# Designing a minibinder against Ribonuclease HII

Target, Ribonuclease HII: MRHKAHPGPDLELECALLRSNRAIKTLCGVDEAGRGPLCGPVVAAAVVLDLDNLPVGLNDSKQLSAKKREQLFEQIYVTSQVGVGEASVAEIDALNILHASMLAMVRAVTALQGRLVVDHALIDGNRVPATLPVPGQAVVKGDAKSLSIAAASIIAKVTRDRIMAELDRDYPHYGWAKSQGYPTQAHLQALALHGVTPHHRRSFKPVKQLLPH

Starting binder: EDEDDFELDDDEEDIAKRFREDIKESDSESDEKIMEMWIYLFDDLEYSPEQLKALKRKFRRIIREVRR

Backbone model:
């Protein structure tokens, strides 16, 4: 009885903003996935929830199974407005991972704007992208606080996992369907044995050190 | 003296999960080498020295949990 599940994200931030600023009628949550992998894009999502028709189980903690995450992914697309943005391996290498992730987030919000007016964005993390096309605010650990950011987190992660599964079919020796491109021992061993692919982030040290001098 | 373990964000929780899988699939003799490689890779993620220290503490906790 004394140990309860940690409270998950809720709508308090969303509701407070809607109450305190009448100019905000539509707000989205934004998050990215894929900063740590050695390969593949970084993916961001922007989600406007329908507050009268929330996905079931979205307020669960970070204890989501892969199967539950896929179910929520489908529910979010059915019930909510979703924008997705990516930053390519080439863009990660040209900018750096921090700025590439912010670019992906800007692209996600911009994609959402193609379908509806967005007045405000809740951005996971400690920084608002400078080129964000709407007013935004950073929410540290936002996926644990805001249902909108939690929904964006799920969209970004599942989208990126699917991209990595597709790349695994073309490059099957690296274990990307399992690792999602993270620097597991199996991935590093495959890099040493089979070399660098076009999808590897050449600016990341484990990849860079394998390139010609 | 301050026991301030940074809570990982979602990408960092994926990192912790995969690190745990690496440790489970390897001999205990490799634990420090695996952890040092993962920490070395975080230099590309622009973590501060304080964040890296906190992450290293979290990785050591994972090792202890796996090895009991």
């Amino acid at each position: 009885m004394r140990h309860k599940a940690h409270p998950g994200p809720d709508l308090e931030l969303e509701c407070a903003l809607l109450r305190s600023n009448r100019a905000i009628k539509t707000l989205c949550g934004v998050d990215e996935a894929g900063r740590g992998p050695l390969c593949g894009p970084v993916v961001a999502a922007a989600v406007v929830l329908d507050l009268d028709n929330l996905p079931v189980g979205l307020n669960d903690s970070k204890q989501l199974s892969a199967k539950k995450r896929e179910q929520l992914f489908e529910q979010i697309y059915v019930t909510s407005q979703v924008g997705v943005g990516e930053a390519s391996v080439a863009e990660i290498d040209a900018l750096n991972i921090l700025h590439a992730s912010m670019l992906a987030m800007v692209r996600a919000v911009t994609a959402l704007q193609g379908r509806l007016v967005v007045d405000h964005a809740l951005i996971d993390g400690n920084r608002v992208p400078a080129t964000l096309p709407v007013p935004g605010q950073a929410v540290v650990k936002g996926d644990a606080k805001s249902l909108s950011i939690a929904a964006a987190s799920i969209i970004a992660k599942v989208t990126r996992d699917r991209i990595m599964a597709e790349l695994d079919r073309d490059y099957p020796h690296y274990g990307w369907a399992k690792s999602q491109g993270y620097p597991t021992q199996a991935h590093l061993q495959a890099l040493a044995l089979h070399g660098v692919t076009p999808h590897h982030r050449r600016s990341f040290k484990p990849v860079k050190q394998l390139l010609p001098h | 003296e301050d026991e301030d373990d940074f809570e990982l964000d979602d990408d960092e929780e994926d990192i912790a999960k995969r690190f745990r899988e690496d440790i489970k699939e390897s001999d205990s003799e490799s634990d420090e080498k695996i952890m040092e490689m993962w920490i070395y890779l975080f230099d590309d993620l622009e973590y501060s020295p304080e964040q890296l220290k906190a992450l290293k503490r979290k990785f050591r906790r994972i090792i202890r949990e796996v090895r009991r």

The structures and binding effects described here may be plausible, but all are predictions and none has been measured.

## The start of helix 1 and the end of helix 2

Trial 1 makes two changes to the starting design, the first baseline: D10N and E46G. Binder D10 hydrogen bonds to target S153 but lies near the like charges of target D31 and D143, while binder E46 grazes target N96 and L98. Predicted affinity is lower, so both are dropped. N10 hydrogen bonds to target K62 and D143 instead of S153, and G46 has no steady contact. The lost S153 bond or glycine's flexibility may outweigh any relief of repulsion.

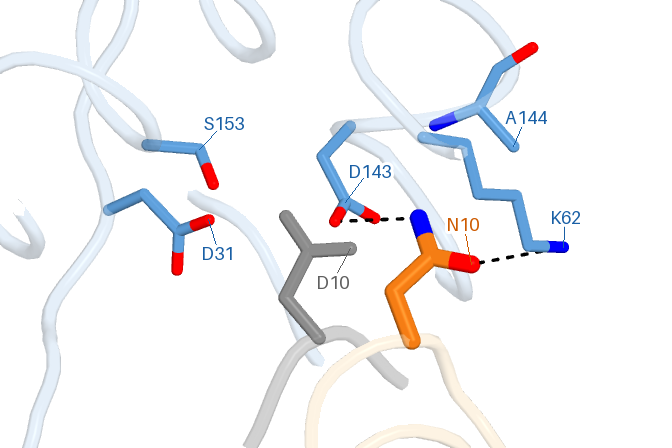
D10N near target D31, K62, D143 and S153, with the old side chain gray, the new one orange and target residues blue. The close-ups each come from a single predicted structure, whose polar contacts are dashed; the text follows the consensus of the predictions, so the two can differ.

Trial 2 combines I15L and L45W. Binder I15 rests on target Y182, and binder L45 lies against target R35 and G36, with a backbone hydrogen bond to R35. The design ranks about the same, and the baseline stays. The pose shifts, but L15 still meets Y182 and W45 still meets R35, which may be enough.

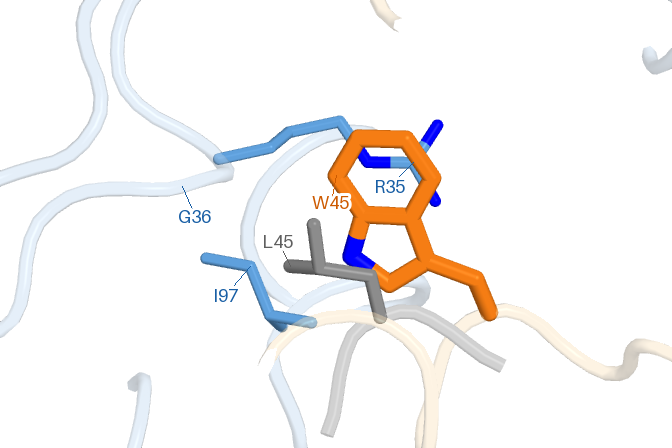
L45W beside target R35, G36 and I97.

Trial 3 pairs D11S with L45I, again replacing the leucine beside target R35 and G36. Binder D11 lies against R35 and hydrogen bonds to the backbone of target G34 and R35. Computed binding goes down sharply, and the pair is discarded. No reliable pose emerges. Serine may be too short to reach that backbone, or branched isoleucine may suit the helix end poorly.

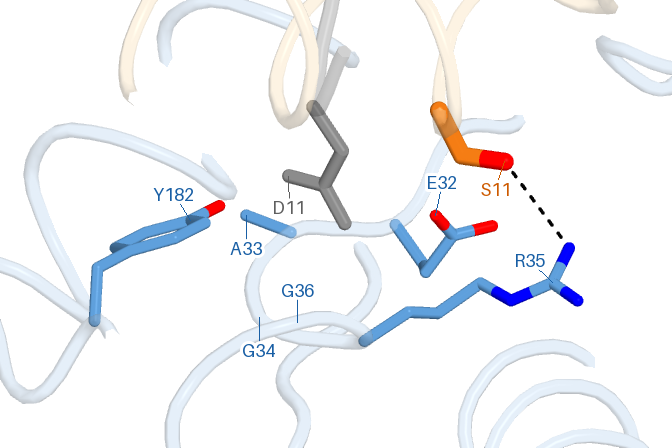
D11S beside target E32, G34, R35, G36 and Y182.

## Around target Y182 and T184

Trial 4 tests W38Y alone. The binder's tryptophan, in helix 2, covers target Y182, P183 and T184. The variant ranks far lower and is set aside. The complex can no longer be modelled with confidence, which suggests that tyrosine's smaller ring cannot replace the broad indole surface.

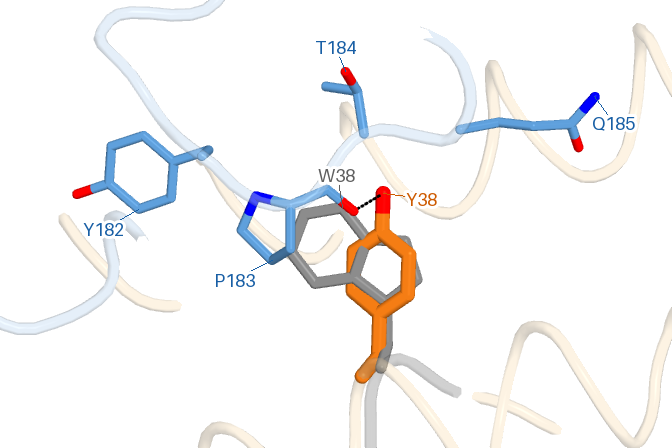
W38Y beside target Y182, P183, T184 and Q185.

Trial 5 makes the change R18H in helix 1. Binder R18 hydrogen bonds to the backbone of target S179 and touches S179, Q180 and Y182, with its positive charge near target K157. Predicted affinity is higher, and this becomes the baseline. H18 keeps the backbone bond and sits against S179, Y182 and T184. A compact, mostly neutral ring probably fits here without repelling the lysine.

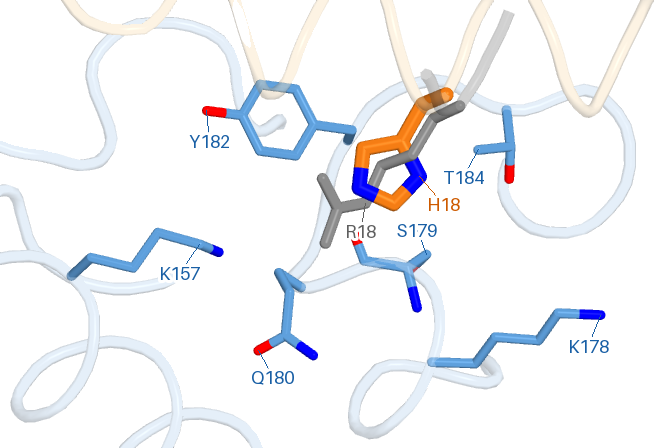
R18H among target K157, S179, Q180, Y182 and T184.

## Helix ends and flanking loops

Trial 6 introduces F6H and D44L. Binder F6 only brushes target K141, whereas binder D44 contacts target F204 and K205 and hydrogen bonds to the K205 backbone. Computed binding goes down, and neither change is kept. H6 of the binder now leans on K141, but L44 retains only F204, and binder D43 loses its salt bridge to K205. The weakened hold on that lysine is a likely cause, though the pairing leaves it unproven.

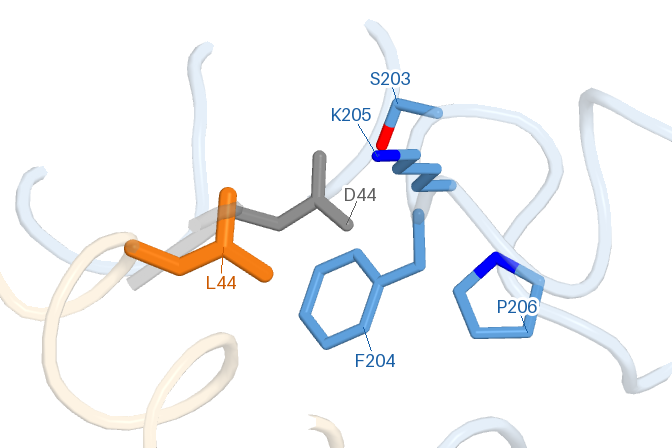
D44L beside target S203, F204, K205 and P206.

In trial 7 the change is L45M. In the current baseline, binder L45 touches target G36, I97 and F204. The ranking is essentially unchanged, so leucine stays. M45 lies against R35 and G36, apparently trading one set of contacts for another of similar worth.

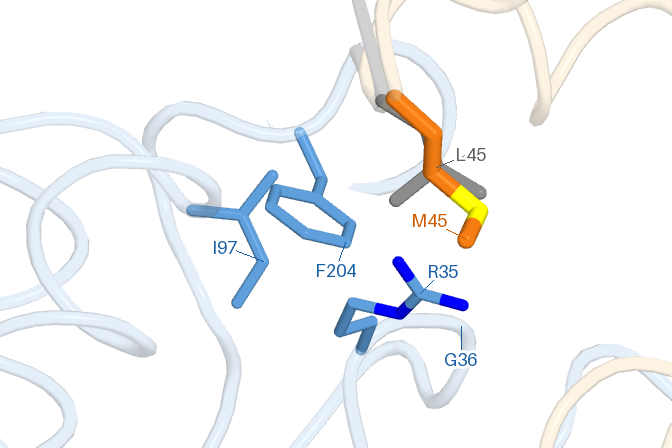
L45M among target R35, G36, I97 and F204.

Trial 8 joins F6I, at the glancing contact with target K141, to D22N. Binder D22 sits against target T184 and Q185 and hydrogen bonds to the Q185 backbone. Predicted affinity is much lower, and the baseline stands. There is no dependable pose to inspect. A carboxylate is well suited to accepting a bond from a backbone NH, making D22N the stronger suspect, but it is not tested alone.

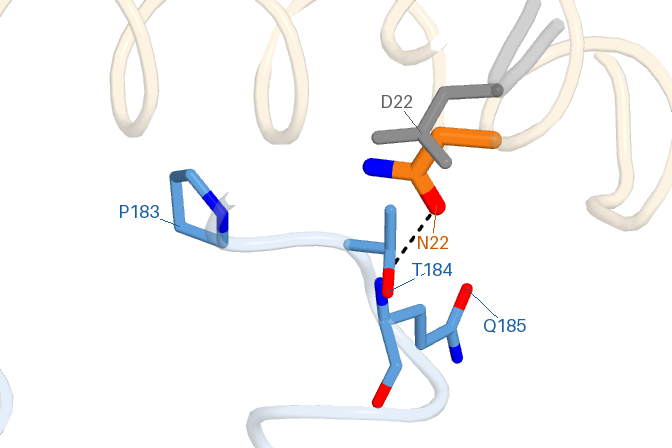
D22N beside target P183, T184 and Q185.

Trial 9 tries D9F with E46D. Binder D9 forms a salt bridge with target R35 while lying near target E32, and binder E46 skims target N96 and L98. Computed binding holds about level, and the pair is not adopted. Neither new residue makes a lasting contact. Perhaps the attraction and repulsion at D9 roughly cancel.

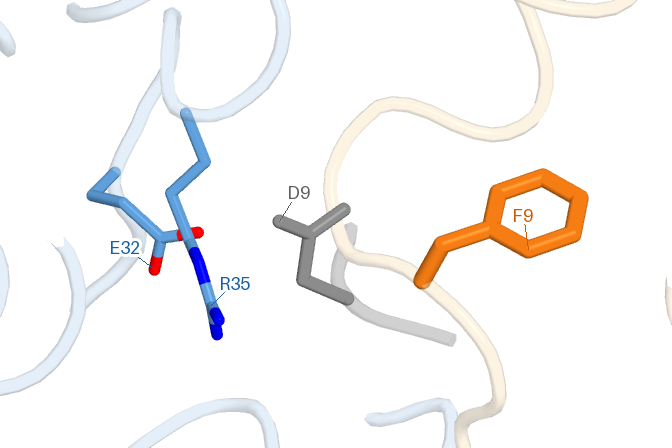
D9F near target E32 and R35.

Trial 10 isolates F6E, replacing the binder ring that just reaches target K141. It ranks alongside the baseline, which is retained. E6 finds no steady partner, so the phenylalanine seems to contribute little. This strengthens the suspicion that D44L and D22N drove the losses in trials 6 and 8.

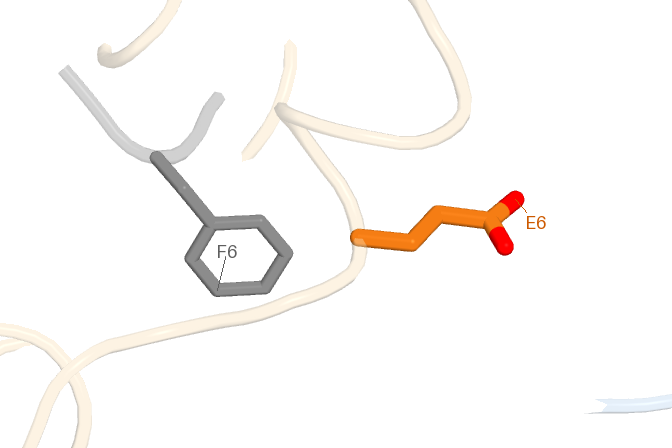
F6E, with the old binder laid onto the new pose and no target residue close enough to draw.

Trial 11 combines E13D and F42I. Binder E13 makes a salt bridge with target K62, and binder F42 contacts target G36 and P183. Predicted affinity barely moves, and both are left behind. D13 hardly reaches K62, and I42 has no regular contact. Binder M37 regains a contact with target L188, but the contacts do not clearly explain why the losses cost so little.

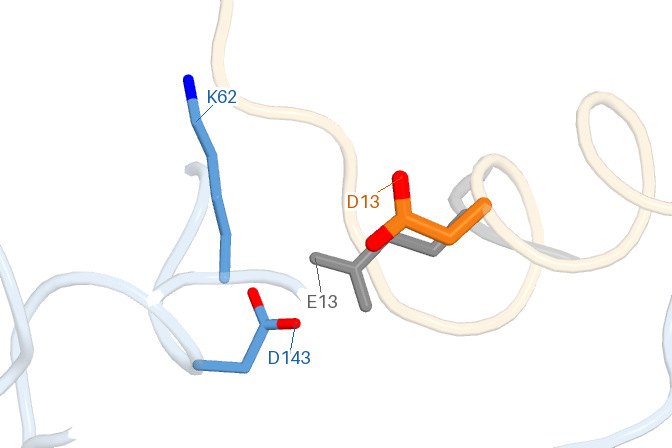
E13D near target K62 and D143.

## The central contacts and the N-terminal tail

Trial 12 makes H18Y and W38Y together. Binder H18 lies on target S179, Y182 and T184, bonded to the S179 backbone, and binder W38 covers target P183 and T184. The design ranks lower, so the baseline keeps both residues. Y18 preserves the histidine's contacts and adds a hydrogen bond to the backbone of target K178, while Y38 barely reaches P183 and T184. As in trial 4, the smaller ring at position 38 is the probable liability.

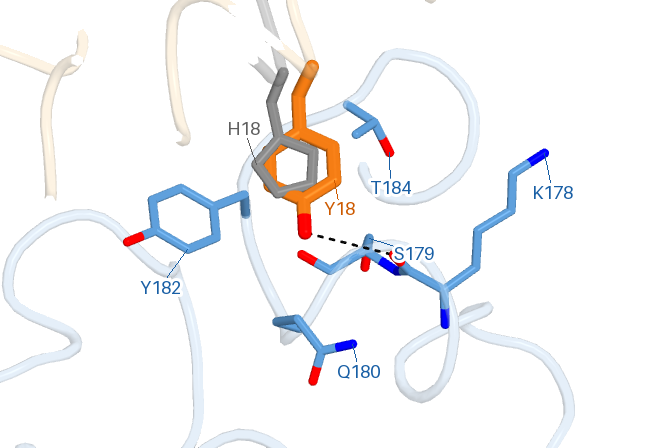
H18Y among target K178, S179, Y182 and T184.

Trial 13 brings in D10Y and D11R. Binder D10 is near target D31, and binder D11 now hydrogen bonds to the backbone of target G34, R35 and G36 and to Y182. Computed binding goes down, and the pair is dropped. Y10 has no stable contact, and R11 exchanges the aspartate's network for a salt bridge with D31. Matching the target's negative charge apparently cannot make up for those hydrogen bonds, although D10Y may share the cost.

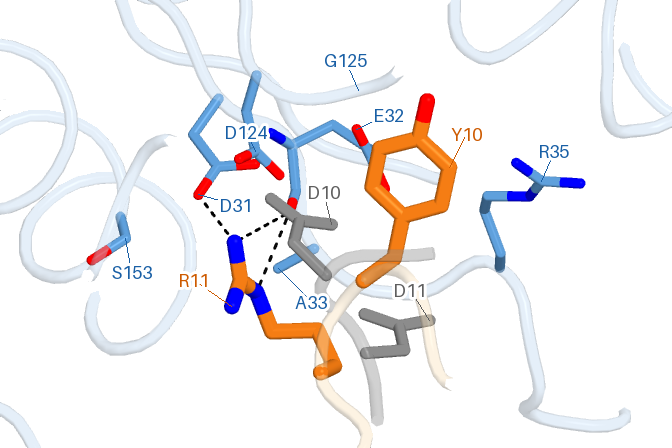
D11R and D10Y near target D31, E32, R35, D124 and S153.

Trial 14 tests E3Q in the binder's tail, where E3 has no consistent contact with the target. Predicted affinity is much the same, and the baseline remains. Q3 is equally unengaged, so this charge probably matters little.

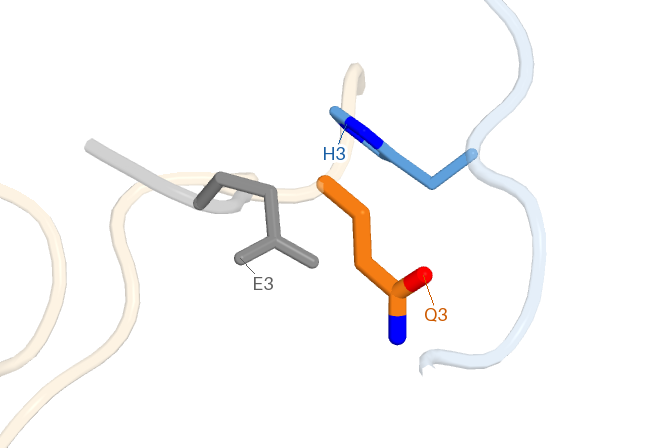
E3Q near target H3, with the old binder laid onto the new pose.

## Helix 2 along target P183 and P206

Trial 15 pairs M37Q with L41Y. Binder M37 lightly touches target Q185 and L188, and binder L41 sits among target P183, L188 and P206. The design ranks higher, and both changes enter the baseline. Q37 hydrogen bonds to Q185 and rests on L188. Y41 keeps both prolines and reaches target G36, hydrogen bonding to its backbone. Each side chain appears to add a polar anchor while still covering nonpolar surface, but their shares cannot be separated.

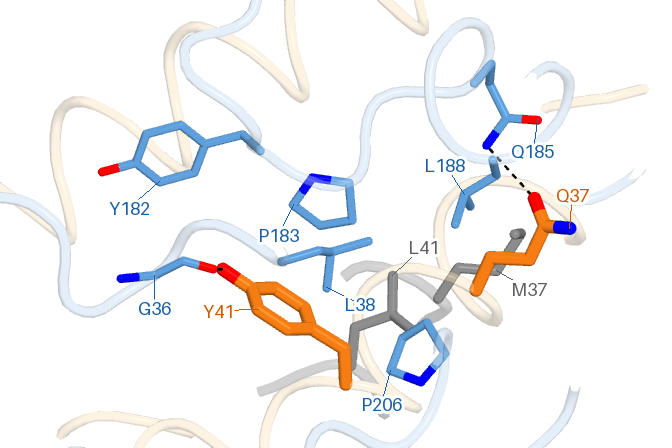
L41Y and M37Q among target G36, P183, Q185, L188 and P206.

Trial 16 makes D14E and Y40F. Binder D14 forms a salt bridge with target K157 and touches Y182, while binder Y40 lies on target K205 and P206. Computed binding goes up, and both are carried forward. E14 keeps the same partners. F40 keeps K205 and P206, adds target Q209 and makes a backbone hydrogen bond to K205. The ring may settle better without its hydroxyl, or the longer acid may reach K157 more comfortably.

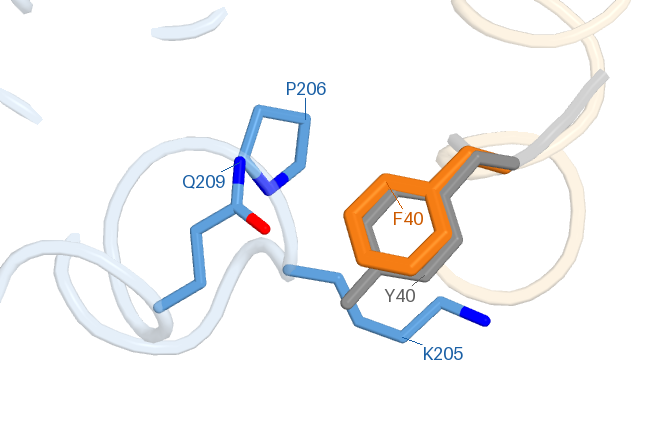
Y40F against target K205, P206 and Q209.

## What the target wants

The best design is that of trial 16, which carries D14E, H18 in place of arginine, M37Q, Y40F and L41Y. Its predicted affinity is far higher than the starting binder's, and its interface is modelled with confidence.

Final binder: EDEDDFELDDDEEEIAKHFREDIKESDSESDEKIMEQWIFYFDDLEYSPEQLKALKRKFRRIIREVRR

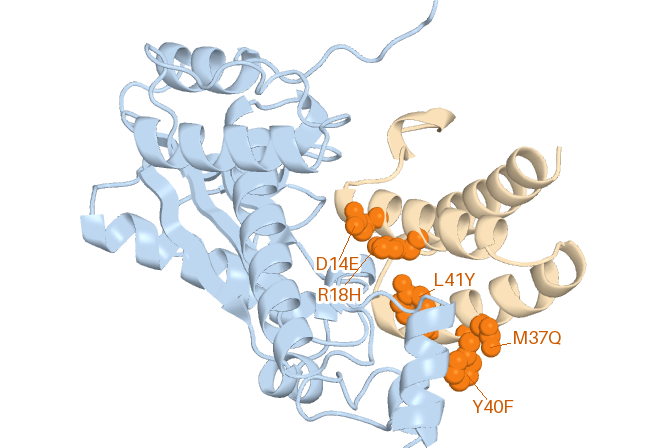
The final complex, with the target pale blue, the binder pale orange and side chains that differ from the start as orange spheres.

The predictions favor a binder whose two helices combine rings on the target's Y182, P183 and P206 with hydrogen bonds to its backbone. On binder helix 1, they favor aspartate at 11 for the target's G34 to G36 loop, histidine at 18 for S179, aspartate at 22 for Q185, and an acid at 14 facing K157. On helix 2, they favor tryptophan at 38 over P183, glutamine at 37 for Q185, tyrosine at 41 reaching G36, phenylalanine at 40 on K205 and P206, and aspartate at 44 for the K205 backbone. Apart from positions 18 and 38, these preferences rest on paired changes.

The computed results argue against shrinking binder W38, placing arginine at 18 near target K157, or giving up the backbone-binding aspartates. They also give no support to replacing binder D10 simply because it lies near acidic target residues. Binder positions 3, 6 and 9 appear more forgiving, and position 45 accepts methionine as readily as leucine.